Side-chain changes in a minibinder against a PaaI family thioesterase

The target is a bacterial PaaI family thioesterase.

Target sequence: MDKQALQAHFEQVLADAEPEFGKFFLARFYGLDIEYVGERCRVTLPIREHTLNPVGKLHGGVLATALDVSMGHLIHHVTGQGGSTVEMKIQYLRPADSGRIVCEACFLKQGRSLAFMESRATNEDGKLIAVATATWAMPKPQG

Starting binder sequence: QEDELSDEQIERLLAFERAAIKAFADGDSSVGGFDFDALSADDDKDTAIEKWREFRRALNEQLAALQ

Backbone model:
């Protein structure tokens, strides 16, 4: 691990991060690229040394973060507000150790108080790395 | 647990899971022989969350049985 490069990255993230959608510390530190394509939110996660688990594979918790971010940012995109994760289940289907992972979130059903969502994580070869399904508490409508 | 599922088998399980979640959320109480207590328009938030947690537990058992 190049600790000098990681320290410089950490300091850049501290300088740039804001407590806002798209800009928060974890998104910056993991280098998440967040975009909206049609009715979906796409989060791209680059695999880096600081995102690996001790056996040299993408850390399941980092991938979970990207999946959760993709669903939460979709809610924010369509409502203008933040939702809260109630429950999330992840199936980890393939390991990954390099390249980029794309997490793509959609609504299975958008209710008034709860949303039911899916996010699918694929590698650069289009192989499914993981799938999350989740229940989210929706933000209150603004009067 | 010793046998790997094929990509096709995995996609079928994921499709069943997705269909079951949609049915639960729509108030339909069954998908492909899997029965459950679905969300009702009259449920308050706490009731809906409790139903969801029980539904998720049962769905996980069903998916395991289909493997």
């Amino acid at each position: 691990m190049d600790k000098q490069a990681l320290q410089a990255h950490f300091e850049q993230v501290l300088a740039d991060a804001e407590p806002e959608f798209g800009k928060f510390f974890l998104a910056r530190f993991y280098g998440l690229d967040i975009e909206y394509v049609g009715e979906r939110c796409r989060v791209t996660l680059p695999i880096r040394e600081h995102t690996l688990n001790p056996v040299g594979k993408l850390h399941g918790g980092v991938l979970a973060t990207a999946l959760d971010v993709s669903m939460g940012h979709l809610i924010h995109h369509v409502t203008g507000q933040g939702g809260s994760t109630v429950e999330m289940k992840i199936q980890y289907l393939r390991p990954a150790d390099s390249g980029r992972i794309v997490c793509e979130a959609c609504f299975l059903k958008q209710g008034r108080s709860l949303a039911f969502m899916e996010s699918r994580a694929t590698n650069e070869d289009g192989k499914l790395i993981a799938v999350a399904t989740a229940t989210w508490a929706m933000p209150k409508p603004q009067g | 647990q010793e046998d790997e599922l094929s990509d096709e088998q995995i996609e079928r399980l994921l499709a069943f899971e997705r269909a079951a979640i949609k049915a639960f959320a729509d108030g339909d109480s069954s998908v492909g022989g899997f029965d459950f207590d679905a969300l009702s328009a009259d449920d308050d938030k706490d009731t809906a969350i409790e139903k969801w947690r029980e539904f998720r537990r049962a769905l996980n058992e069903q998916l395991a049985a289909l493997q």

All complexes described here are computed models, and the binding outcomes drawn from them are predictions rather than measurements.

1. The first variant makes the changes E17R and A48Q in the binder, and scores far below the starting design. Glu17, on helix 1, originally forms a salt bridge with target Lys89, while Ala48, on helix 2, only grazes target Leu114. The variant cannot be placed reliably on the target. Repulsion between arginine and Lys89 is a plausible cause, although this pairing does not separate the changes.

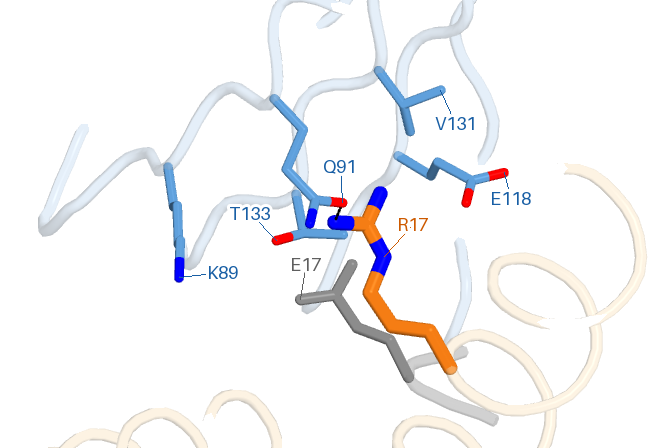
E17R is shown with the old side chain in gray, the new one in orange, and target residues, including Lys89 and Gln91, in blue. Dashes in these pictures mark polar contacts in a single prediction; the text counts only contacts that most of the models share.

2. R56E and N60M, both on helix 2, are predicted to weaken binding greatly. In the starting design, Arg56 pairs with target Glu87 and hydrogen-bonds to target Thr133, and Asn60 hydrogen-bonds to target Lys89. No dependable arrangement emerges, perhaps because glutamate would face another acid and methionine cannot replace the amide's hydrogen bond.

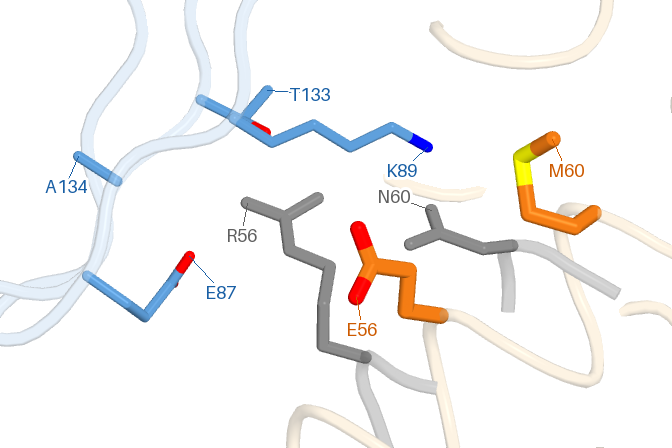
R56E and N60M are shown with target Glu87, Lys89 and Thr133.

3. With R18L and A25D on helix 1, the design comes out far behind in the prediction. Arg18 ordinarily lies against target Leu108 and forms a salt bridge with target Glu118, while Ala25 rests on target Lys109 and Phe116. The new contacts are uncertain, but losing the bridge or pressing a carboxylate against an aromatic ring could each be costly.

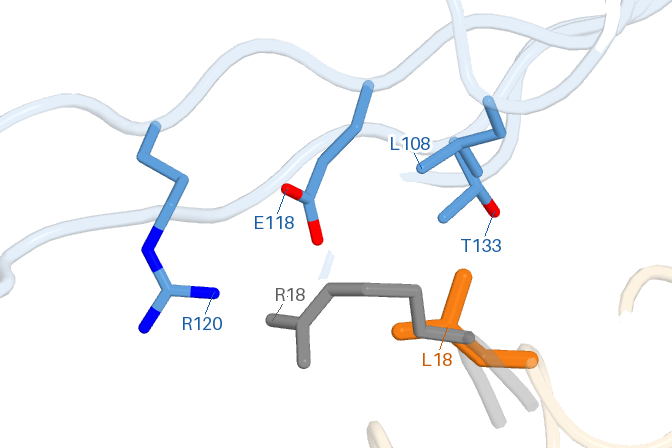
R18L is shown among target Leu108, Glu118 and Arg120.

4. Combining K22R on helix 1 with A41E in the loop between the helices gives a variant that scores far above the starting design and becomes the current lead. Arg22 leans on target Leu108 as lysine did, and neither residue at position 41 holds a steady target contact. The contacts do not explain the gain, and neither change can be credited alone.

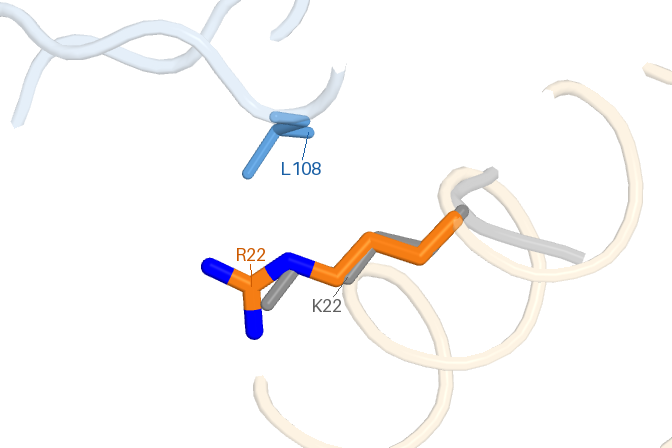
K22R is shown beside target Leu108.

5. D26N and A64E are predicted to strengthen binding, and both are carried into the current lead. On helix 1, the salt bridge from Asp26 to target Lys109 becomes a hydrogen bond from Asn26. Position 64, on helix 2, has no lasting target contact before or after. A neutral partner for Lys109 thus seems acceptable, though the gain could come from either change.

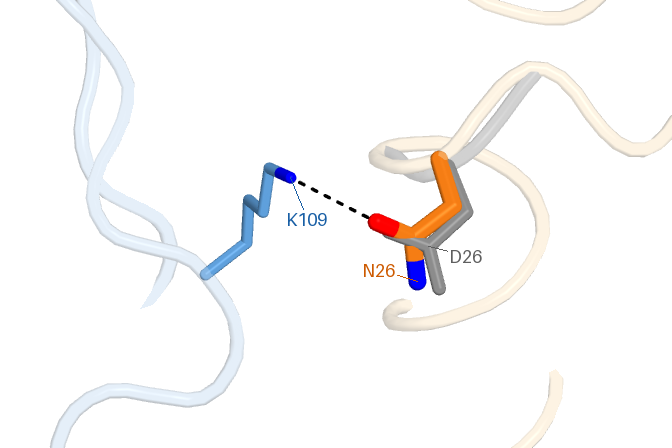
D26N is shown beside target Lys109.

6. When W52F and R53W are made on helix 2, the modelled interaction gets much weaker. Phe52 still lies against target Glu87, Phe116 and Thr135, but it lacks the ring NH of tryptophan and loses the hydrogen bonds to Glu87 and Thr135. Trp53 meets target Glu87, whereas Arg53 only brushed target Val86. The lost bonds may explain the decline, as may replacing a positive charge with a bulky ring near an acid.

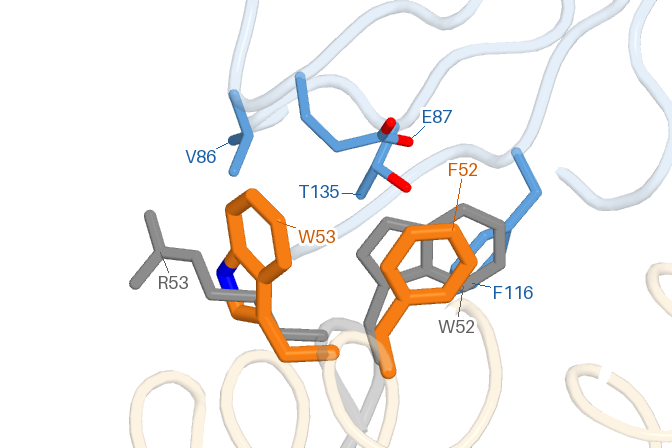
W52F and R53W are shown with target Val86, Glu87, Phe116 and Thr135.

7. The variant carrying W52R and R56H scores far below the current lead, and its position on the target is unresolved. Binder Trp52 and Arg56 both engage target Glu87 and hydrogen-bond to nearby target threonines. Arginine presumably cannot reproduce the broad aromatic surface at 52, while histidine at 56 is shorter than arginine and mostly uncharged.

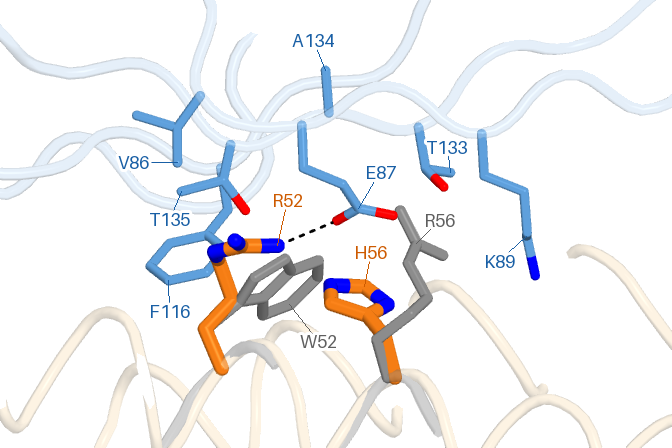
W52R and R56H are shown with target Glu87, Phe116, Thr133 and Thr135.

8. I10F and A25S, on helix 1, leave the design far behind in the prediction. In the current lead, Ile10 contacts target Leu93 and Ala25 sits against target Lys109 and Phe116. The variant yields no trustworthy complex. Phenylalanine may be too large for the first site, or a hydroxyl too polar for the second.

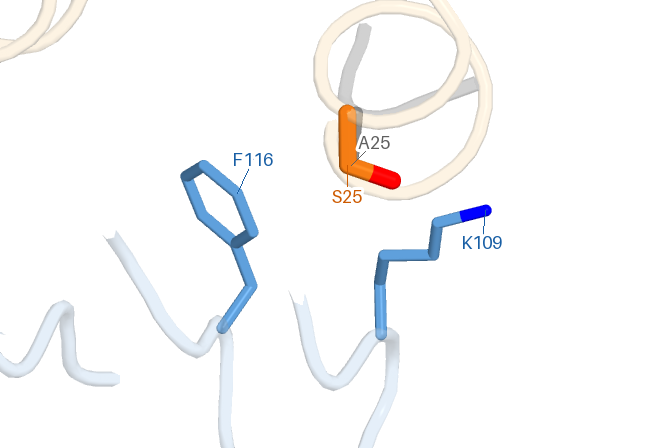
A25S is shown with target Lys109 and Phe116.

9. Together, D7A and I49W are predicted to weaken binding sharply. Asp7, early in helix 1, had formed a salt bridge with target Arg94, and Ile49 on helix 2 had fitted against target Val86 and Leu114. The new geometry is uncertain, but alanine cannot keep the bridge and tryptophan may overfill the nonpolar patch.

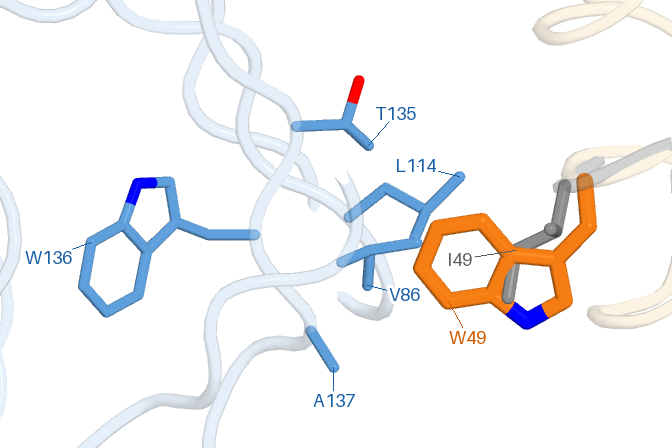
I49W is shown near target Val86, Leu114 and Thr135.

10. With E11R and A25L, the modelled interaction becomes far weaker, and the binder finds no well-defined placement. Glu11 on helix 1 normally pairs with target Arg120, which arginine would be expected to repel, and Leu25 may crowd target Lys109 and Phe116. Aspartate, serine and leucine at 25 have all accompanied large losses, suggesting a tight nonpolar site, although each came with another change.

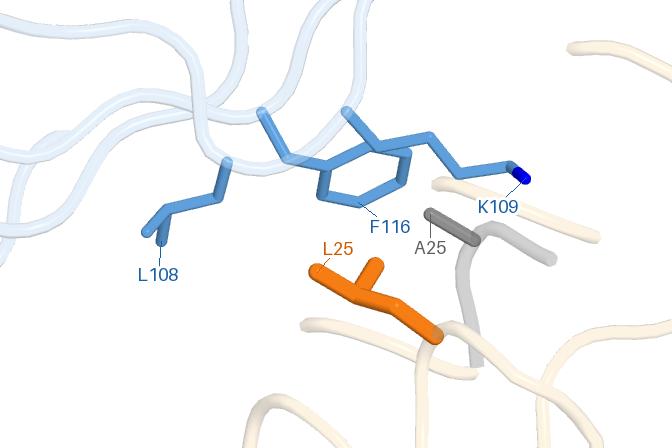
A25L is shown with target Leu108, Lys109 and Phe116.

11. The pair E17L and K45R scores far below the current lead. Leucine removes the charge that links binder Glu17 to target Lys89, whereas Lys45 on helix 2 had only skimmed target Ser113 and Ala137. The missing salt bridge seems the likelier cause, but the variant's contacts cannot be read with confidence.

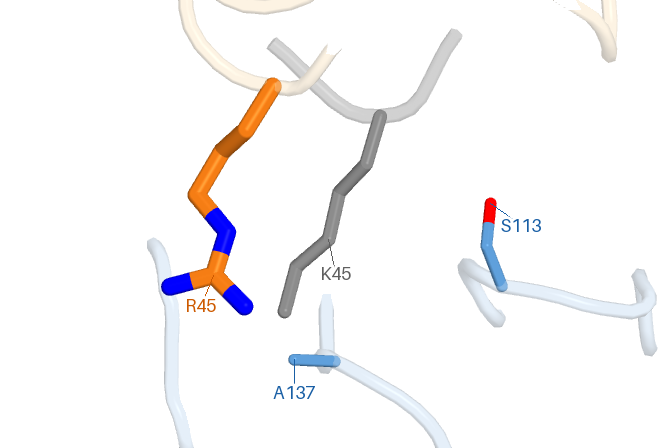
K45R is shown near target Ser113 and Ala137, with the variant laid onto the earlier design's pose.

12. E17Q with R18I comes out behind in the prediction. The salt bridges to target Lys89 and Glu118 disappear, and binder Ile21 loses contact with target Phe116. Gln17 instead hydrogen-bonds to target Gln91, and Ile18 lies against target Leu108 and Glu118. These contacts may partly compensate for the missing charge pairs.

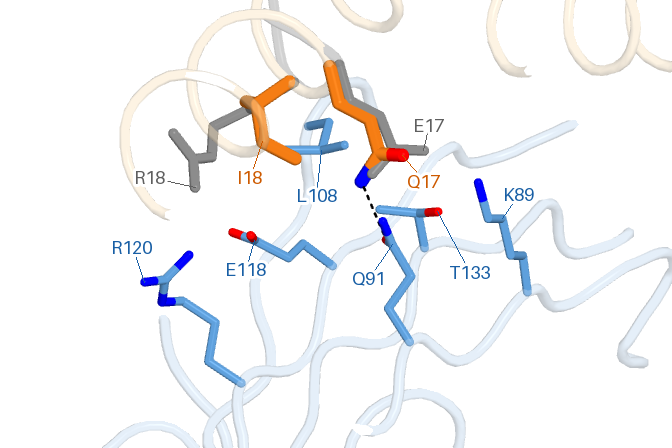
E17Q and R18I are shown with target Lys89, Gln91, Leu108 and Glu118.

13. R18N alone is predicted to weaken binding greatly. Asn18 hydrogen-bonds to target Glu118 but gives up the salt bridge and the contact with target Leu108. Arginine appears to suit this site through both its charge and its long hydrocarbon stem, despite the nearby positive charge of target Arg120. The milder loss in variant 12, where isoleucine keeps nonpolar contact, fits this reading.

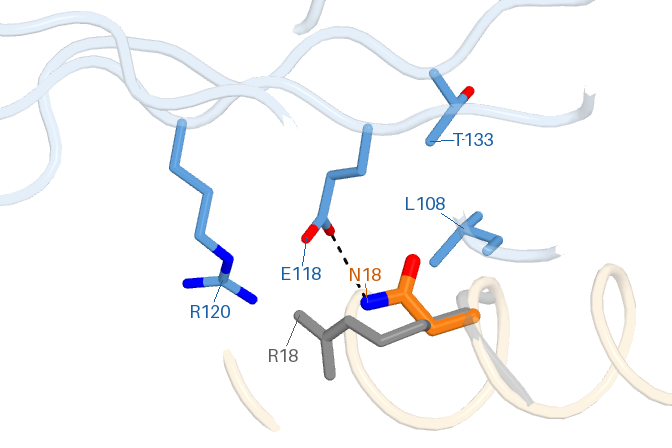
R18N is shown among target Leu108, Glu118 and Arg120.

14. A48Q by itself comes out ahead in the prediction and joins the current lead. The longer glutamine settles against target Leu114, which alanine scarcely reached. Binder Lys45 now contacts target Ser113 and Leu114, and binder Glu17 gains a hydrogen bond to target Gln91, although binder Arg56 and Asn60 lose some packing. Fuller coverage of Leu114 probably underlies the gain, and the result points to E17R as the liability in variant 1.

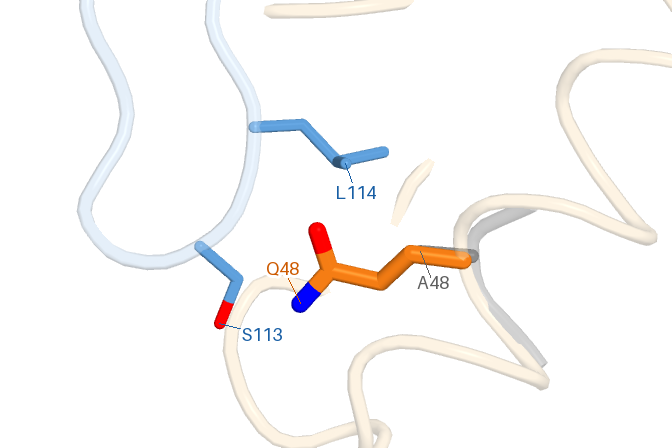
A48Q is shown with target Ser113 and Leu114.

15. E2L, in the binder's N-terminal loop, leaves predicted binding essentially unchanged and is not kept. Glu2 has no stable target contact, and Leu2 only brushes target Gln91 and Leu93, apparently too lightly to matter.

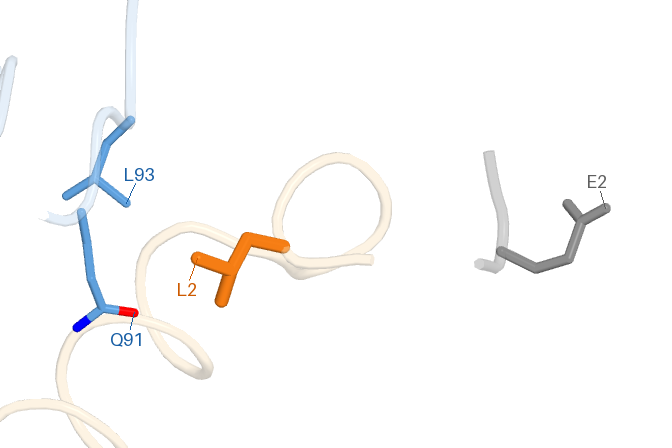
E2L is shown near target Gln91 and Leu93, with the old binder laid onto the new pose.

16. After E17R and T47V, the modelled interaction gets much weaker. Arg17 keeps the hydrogen bond to target Gln91 and reaches target Thr133, but the salt bridge with target Lys89 gives way to a meeting of like charges. Position 47 on helix 2 stays out of steady contact. The charge reversal is the probable cause, and a new salt bridge between binder Asp42 and target Arg112 does not rescue the variant.

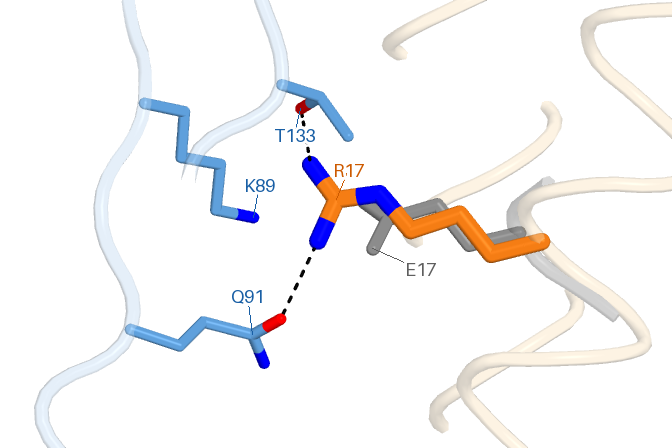
E17R is shown with target Lys89, Gln91 and Thr133.

17. The variant with D3A and D43E scores about level with the current lead, which is retained. Both positions lie in binder loops and lack persistent target contacts before and after, consistent with the neutral result.

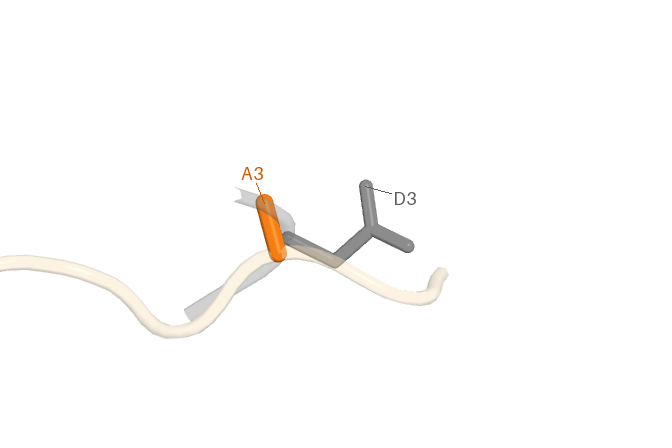
D3A is shown with no target residue close enough to be drawn.

The best design overall is variant 14, which carries K22R, D26N, A41E, A48Q and A64E. It scores far above the starting design, and its interface is modelled with confidence.

Final binder sequence: QEDELSDEQIERLLAFERAAIRAFANGDSSVGGFDFDALSEDDDKDTQIEKWREFRRALNEQLEALQ

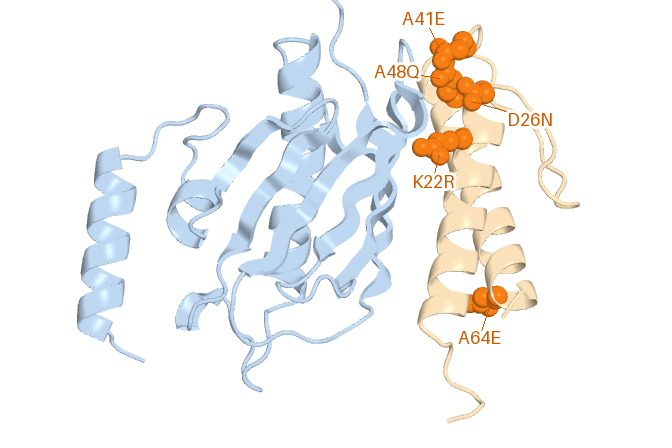
The final complex is shown with the target in pale blue, the binder in pale orange, and side chains that differ from the start as orange spheres.

The predictions favor a binder that covers the nonpolar side chains on the target's strands and matches the charges around them. Binder Ile21, Phe24, Ala25, Leu39 and Trp52 gather around target Phe116, while Ile49 and a longer side chain such as glutamine at 48 cover target Leu114. Helix 1 does best with an acid at 17 facing target Lys89 and arginine at 18 spanning target Leu108 and Glu118. It also retains acids at 7 and 11 for target Arg94 and Arg120. On helix 2, Trp52 and Arg56 supply hydrogen bonding and charge pairing around target Glu87, Thr133 and Thr135. The binder pairs Arg22 with Glu41 and Asn26 with Glu64 are also favored, for reasons the contacts leave open.

The predictions disfavor reversed charges at 11, 17 or 56, a short polar residue at 18, replacement of Trp52, bulky rings at 10 or 49, and larger or more polar residues at 25. Of these cautions, only the one at 18 rests on an isolated change; the others are inferred from changes made in pairs.